The target is the Na+-translocating membrane potential-generating system MpsC domain-containing protein from Cyanobacteriota.

Target sequence: MEIPKPTKGQLERNLSQRIQGLYRSYLESQPAEVACQIFDNKIAIVLDNFMTRPVQLLAEQGKRELAQQVRFNLNKALEPQLKALIEEVVGVPVIDWLSDAKLESGHIGTIAILAATPELGQEASTTAVKSEKAIADGDE

Starting minibinder: NSSLERELAELEYMIEQLDQLIEPIRRELEQEREENGDGSPDVSVLEQVIEALESIKDRVERFRAEVEARIAAQ

Folding the sequences together gives this model.
């Protein structure tokens, strides 16, 4: 029995949860929030309120520039893992990666460009039932 | 297995990036010790930052060892 394709919202939530887990596993901390939105062959990813221990230590001592450098470089170090995770979840290669961080707000924003639009399932099950019925009627 | 080899390359990249991040902070620590002594509050902060970054690196190195073991078991 084949598993239905995930909806856009299911993929987005799966990505957000998996990205949180990736940060927790590798950097011993996780963003307060990860927002993912798939549109066409692109994914927008925004990390909010992300503080690892070394960044927090530097920020608390007023070393804001160094804190931001460390935060950016830790995220950059994790980029290959993030790309691989996205490819695993959405089933298509990542072909470009546009990322930046804002010093004052603590946001990291990324646009991942995909080789193709991910294959998505329908949100409602009614269409799947009609499709199965049409096939049975035509062949039987 | 190209999937495991890709994962290994990603982990080695991350370790390299962490080393490149830690190195200038370690040099800043040594400069602070020389100029202001071991009791400086900035020395204490930089020591803790390096310790936290080394903890992250040690974790990544453990993941690398796990992947290396899986490759060797093929």
């Amino acid at each position: 029995m084949e598993i239905p394709k995930p909806t856009k919202g299911q993929l987005e939530r799966n990505l957000s949860q998996r990205i949180q887990g990736l940060y927790r596993s590798y950097l011993e901390s996780q963003p307060a929030e990860v927002a993912c939105q798939i549109f066409d062959n692109k994914i927008a990813i925004v990390l909010d309120n992300f503080m690892t221990r070394p960044v927090q230590l530097l920020a608390e001592q007023g070393k804001r520039e160094l804190a931001q450098q460390v935060r950016f470089n830790l995220n950059k170090a994790l980029e290959p893992q993030l790309k691989a995770l996205i490819e695993e979840v959405v089933g298509v290669p990542v072909i470009d990666w546009l990322s930046d961080a804002k010093l004052e707000s603590g946001h990291i924003g990324t646009i991942a460009i995909l080789a193709a639009t991910p294959e998505l399932g329908q949100e409602a099950s009614t269409t799947a039932v009609k499709s199965e019925k049409a096939i049975a009627d035509g062949d039987e | 297995n190209s999937s495991l080899e890709r994962e290994l390359a990603e982990l080695e990249y991350m370790i390299e990036q962490l080393d490149q991040l830690i190195e200038p902070i370690r040099r800043e620590l040594e400069q602070e010790r020389e100029e202001n002594g071991d009791g400086s509050p900035d020395v204490s902060v930089l020591e803790q930052v390096i310790e936290a970054l080394e903890s992250i690196k040690d974790r990544v190195e453990r993941f690398r060892a796990e992947v290396e073991a899986r490759i060797a078991a093929q």

The structures and binding effects described here may be plausible, but all are computed and none is measured.

## A methionine and two histidines

What happens when the binder takes I25->M, A52->H and F63->H? I25 grazes the target's L66 and V70, A52 rests against its R53 and P54, and F63 against its S25 and Y26.

Predicted binding is much weaker, so the starting design remains the reference, the best so far. M25 and H52 keep the same partners, H63 holds only Y26, and binder Q48 loses target L57. These modest shifts do not explain so large a drop.

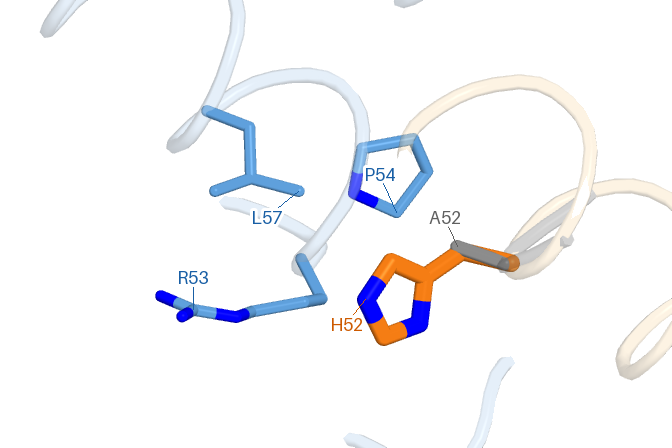
A52->H beside target R53, P54 and L57, with the old side chain gray, the new one orange and target residues blue. Each close-up shows one of several predicted models, with close polar atoms joined by dashes; some don't hold up in repeat predictions, and the text doesn't count them.

## Positions 7, 10 and 63

How does the binder fare with E7->R, E10->A and F63->H? E7 has no steady partner, E10 lies against target P80 and Q81, and F63 covers target S25 and Y26.

Predicted affinity increases, and all three swaps enter the reference. R7 hydrogen-bonds to target Y26, A10 keeps both neighbors, and H63 retains Y26. Shedding two glutamates may suit a target surface that carries the acidic E87 and E88, though no single swap can take the credit.

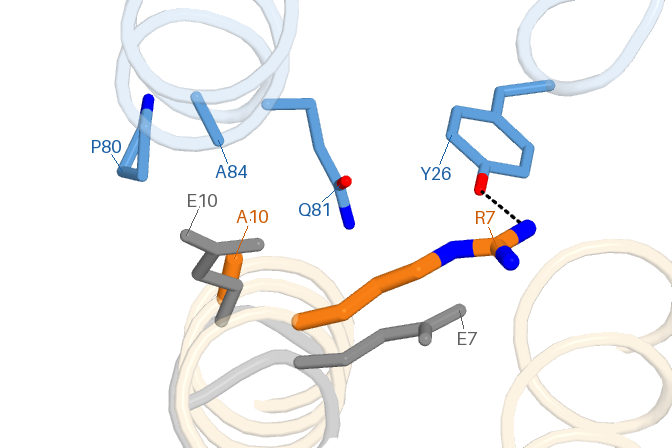
E10->A and E7->R with target Y26, P80, Q81 and A84.

## Two tyrosines and a threonine

What do R6->Y, V49->Y and R59->T do together? Binder R6 touches target A84 and forms a salt bridge with E87, while V49 meets target L57 and L58. R59 lies along target S25, Y26 and E28, bonding to the S25 backbone and pairing with E28's charge.

This candidate is far inferior by the score. Y6 and T59 make hydrogen bonds to the target's P80 backbone and E28, respectively, but both salt bridges go. Y49 shifts to target P54 and L58, and binder L21, D42 and L53 each lose a contact. A bulky ring at 49 may be prying the surfaces apart.

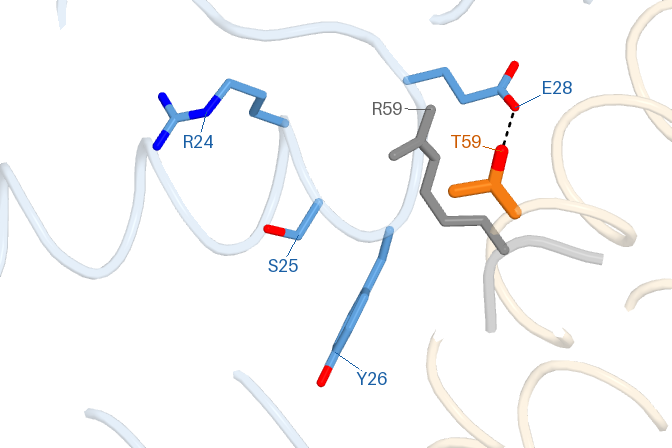
R59->T near target R24, S25, Y26 and E28.

## Two leucines and an aspartate

What follows from L21->I, D42->E and L53->D? Binder L21 contacts target V70, N73 and L74, D42 pairs with target K63, and L53 sits on target P54 and L74.

Predicted affinity decreases sharply. I21 and E42 preserve their contacts, but D53 loses L74. The likeliest cause is the charge at 53, since aspartate is costly to strip of water and offers little to a hydrophobic patch.

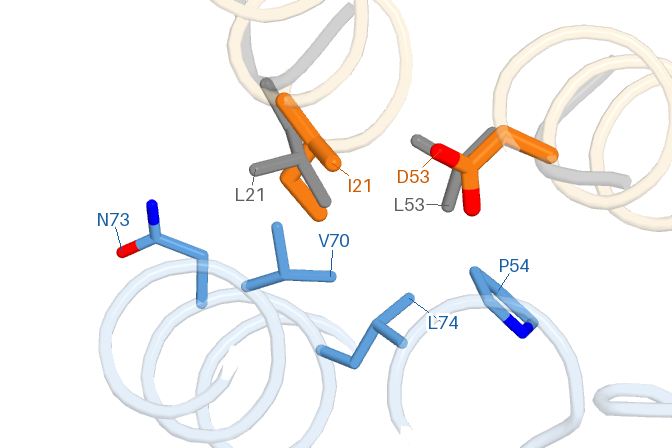
L21->I and L53->D with target P54, V70, N73 and L74.

## Tyrosine at 56

What does I56->Y do alone? The binder's isoleucine nestles against target L27, E28 and P54.

The swap is computed to be favorable and joins the reference. Y56 keeps those neighbors, reaches target L74 and hydrogen-bonds to the L27 backbone. Binder Q48 also gains a bond to target R53, though binder A10 and M14 each give up a contact. Tyrosine probably fits because its ring covers more hydrophobic surface while its hydroxyl finds a polar partner.

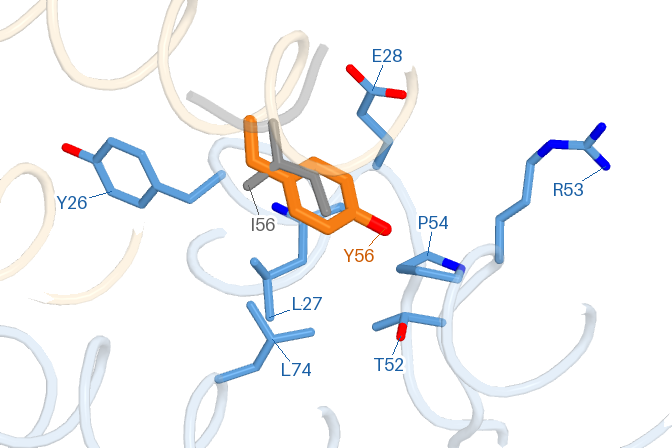
I56->Y among target Y26, L27, E28, R53, P54 and L74.

## Positions 21, 42 and 56

How about L21->K, D42->F and Y56->R? Binder L21 and Y56 both meet target L74 and its surroundings, while D42 bonds to target Q61 and K63.

The set is predicted to impair binding severely. The binder cannot be placed with confidence, so its new contacts are unknown. Two positive charges on hydrophobic surface, along with a lost salt bridge, are a plausible cause.

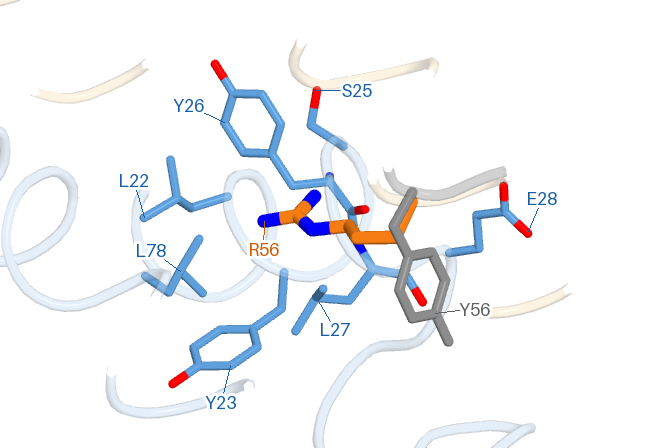
Y56->R laid onto the reference's pose, near target Y23, Y26, L27, E28 and L78.

## Histidine at 52

What is the effect of A52->H by itself? In the current reference, the binder's alanine touches only target P54.

Predicted binding is about the same, and the reference stands. H52 adds target R53, while binder Q48 loses R53 and L57, perhaps an even trade. Since F63->H also appears in a favorable set, I25->M becomes the main suspect in the first candidate, although the backgrounds differ.

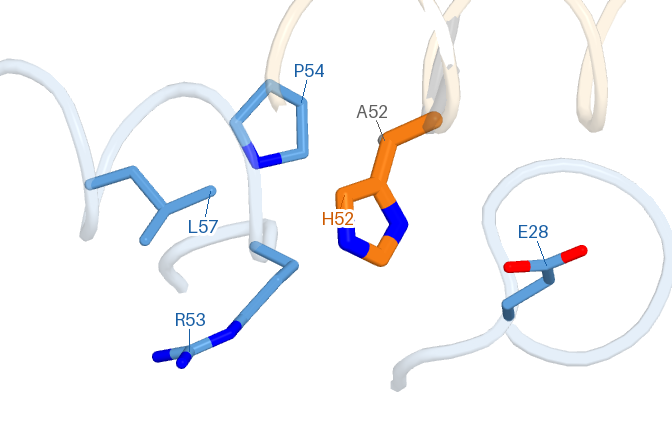
A52->H with target E28, R53, P54 and L57.

## Phenylalanine at 13

Does Y13->F make a difference? The binder's tyrosine lies across target A77 and P80.

The score is essentially level, so Y13 stays. F13 touches the same residues, suggesting that the hydroxyl contributes little.

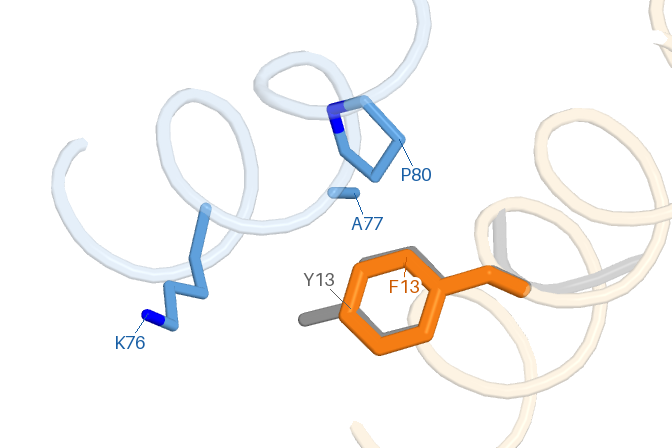
Y13->F beside target K76, A77 and P80.

## Positions 11, 45 and 55

What comes of L11->Y, V45->E and S55->H? Binder L11 leans on target Y26, V45 on target L57 and Q61, and S55 hydrogen-bonds to target E28.

The combination is computed to be strongly unfavorable. Y11 bonds to Y26 and H55 to E28, yet E45 loses L57. Binder D42 loses its bond to target Q61, and R6 its salt bridge. Disruption around 45 may outweigh the added hydrogen bond.

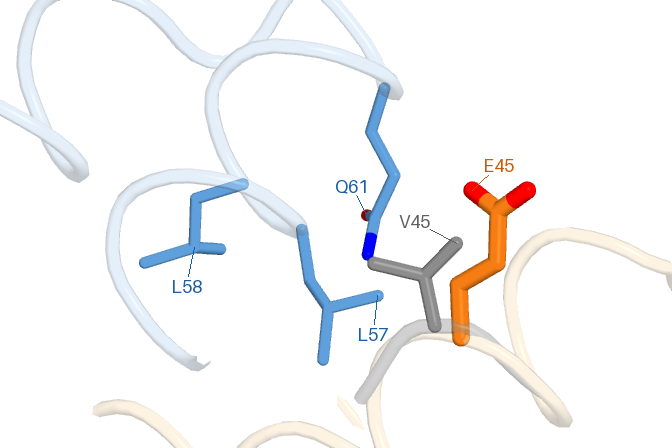
V45->E near target L57, L58 and Q61.

## Tyrosine at 6

What does R6->Y do without other swaps? The binder's arginine forms a salt bridge with target E87.

Predicted affinity hardly moves, and R6 is retained. Y6 instead touches target A84 and bonds to the P80 backbone, which may compensate. This points to positions 49 and 59 for the earlier drop involving R6->Y.

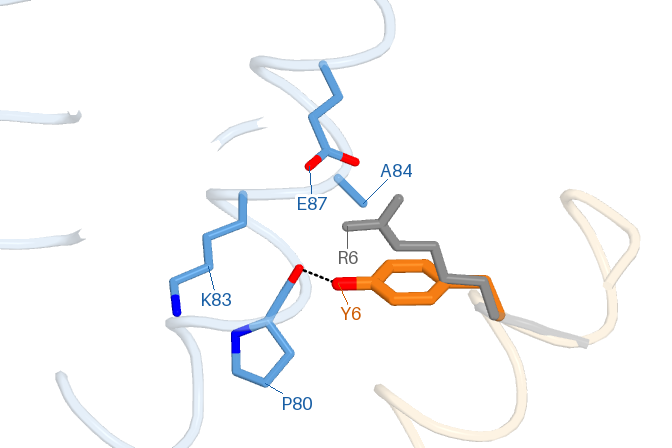
R6->Y with target P80, K83, A84 and E87.

## Positions 14, 45 and 55

Where do M14->V, V45->I and S55->H lead? Binder M14 reaches target A77 and L78, V45 contacts target L57 and Q61, and S55 bonds to target E28.

Predicted binding is far weaker. The shorter V14 only skims the target, I45 loses L57, and H55 keeps the E28 bond. Valine may leave a gap at 14. However, both candidates that alter V45 also carry H55, and both drop sharply, so these causes cannot be separated.

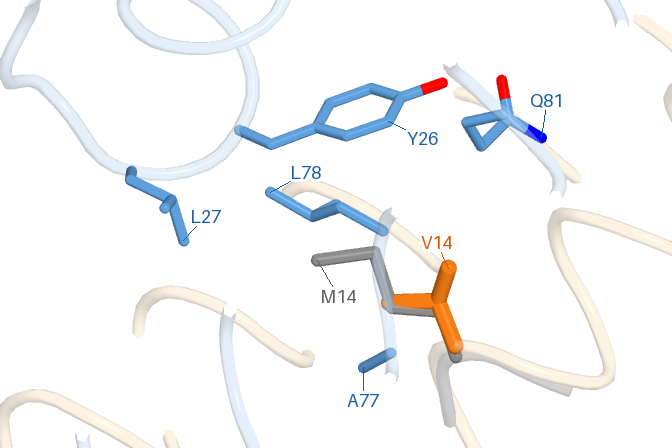
M14->V with target Y26, L27, A77, L78 and Q81.

## Alanine at 59

How does R59->A compare? The binder's arginine bonds to the target's S25 backbone, touches Y26 and forms a salt bridge with E28.

The candidate roughly ties by the score, leaving R59 in place. A59 merely brushes S25, so the lost polar contacts may be worth little more than their interactions with water. V49->Y now looks the likeliest cause of the third candidate's drop, though threonine at 59 is never tested alone.

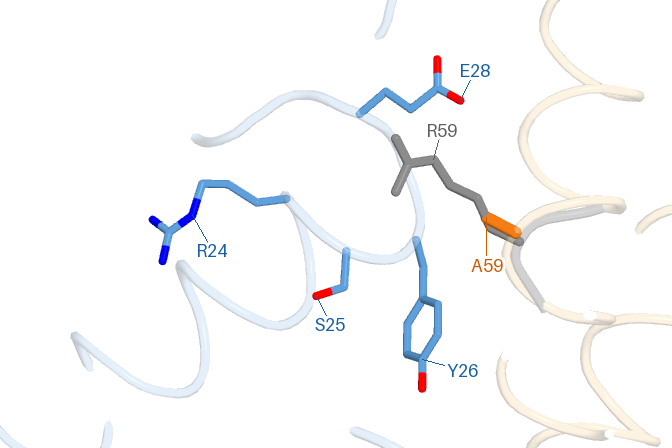
R59->A beside target R24, S25, Y26 and E28.

## Positions 6, 13 and 56

What results from R6->Q, Y13->D and Y56->V? Binder R6 pairs with target E87, Y13 covers target A77 and P80, and Y56 spans target L27, E28, P54 and L74.

Predicted affinity falls steeply. Q6 and D13 have no lasting partners, and V56 touches only L27, without the backbone bond. Given the gain from tyrosine at 56, shrinking it probably accounts for part of the loss.

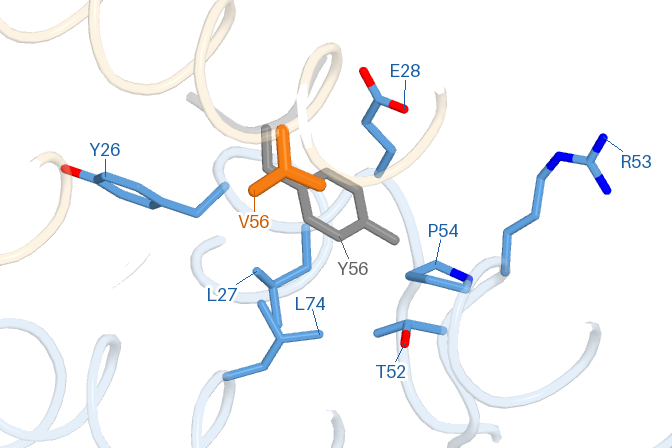
Y56->V among target Y26, L27, E28, R53, P54 and L74.

## Lysine at 55

What changes with S55->K? The binder's serine hydrogen-bonds to target E28.

Predicted binding is largely unchanged, and the serine stays. K55 makes only glancing contact with E28 despite its opposite charge, so the original bond seems dispensable.

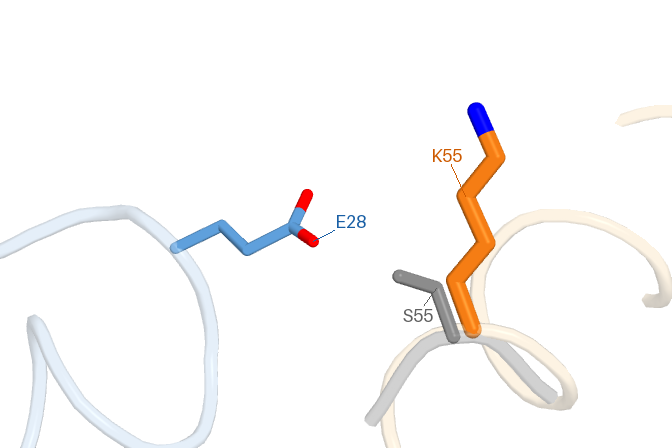
S55->K next to target E28.

## Three swaps along the first helix

How do L11->V, Y13->S and Q17->D play out? Binder L11 contacts target Y26, Y13 meets target A77 and P80, and Q17 also touches A77.

The set is computed to be about neutral and is not kept. V11 and S13 make only faint contact, while D17 holds A77. Elsewhere, binder R7 pairs with target E88, and binder A10 and H63 gain hydrogen bonds. Either these offset the losses, or large side chains at 11 and 13 matter little.

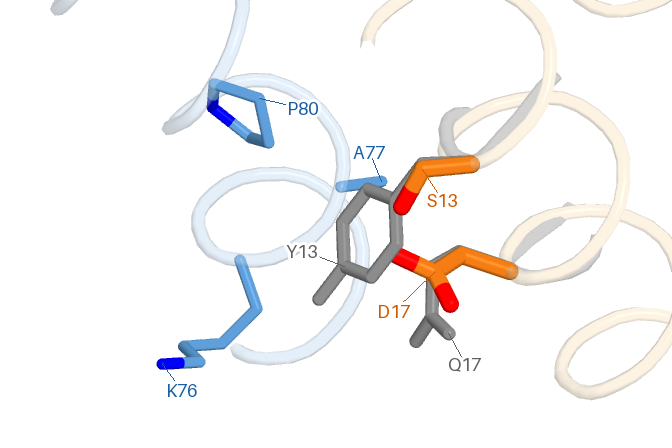
Y13->S and Q17->D with target K76, A77 and P80.

## Positions 11, 24 and 60

What do L11->V, P24->F and V60->A bring? Binder L11 and V60 both touch target Y26, while P24 has no consistent partner.

They are predicted to improve binding, and all three are kept. F24 settles against target L66 and Q69, and binder I25 firms up on L66. A60 retains Y26, while V11 only grazes it. The new aromatic contact and the removal of a proline from a helix are plausible reasons, but the swaps are not tested separately.

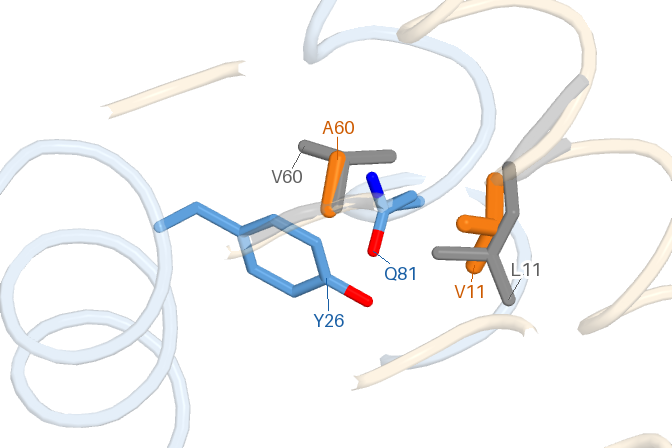
L11->V and V60->A with target Y26 and Q81.

## What the predictions favor

This last reference is the best design overall, far superior to the start by the score and with a confidently modelled interface. It carries E7->R, E10->A, L11->V, P24->F, I56->Y, V60->A and F63->H.

Final sequence: NSSLERRLAAVEYMIEQLDQLIEFIRRELEQEREENGDGSPDVSVLEQVIEALESYKDRAERHRAEVEARIAAQ

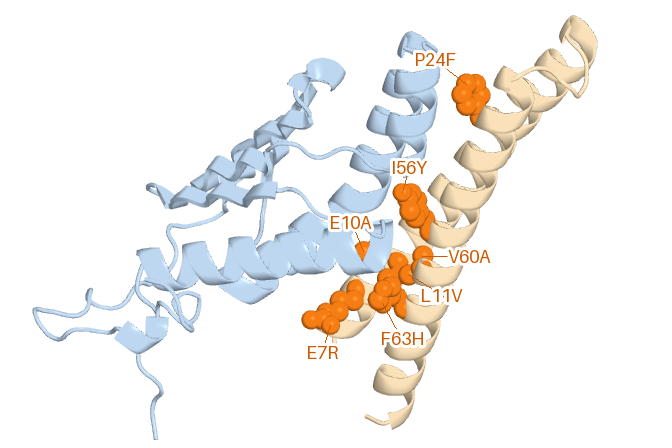
The final complex, with the target pale blue, the binder pale orange and side chains that differ from the start as orange spheres.

The predictions favor a hydrophobic center with polar edges. The clearest preference is tyrosine at binder position 56, covering target L27, P54 and L74 while bonding to the L27 backbone. Evidence from combined swaps supports leucines at 21 and 53 against target L74, methionine at 14 against A77 and L78, compact valines at 45 and 49 against L57, and F24 with I25 against L66.

At the edges, binder R7 pairs with target E88 and D42 with target K63, though neither is tested alone. Binder positions 6, 13, 52, 55 and 59 each accept a single swap with little predicted effect. The changes to avoid, all inferred from combinations, are charges at 21, 45, 53 or 56, a bulky ring at 49, and shorter side chains at 14 or 56.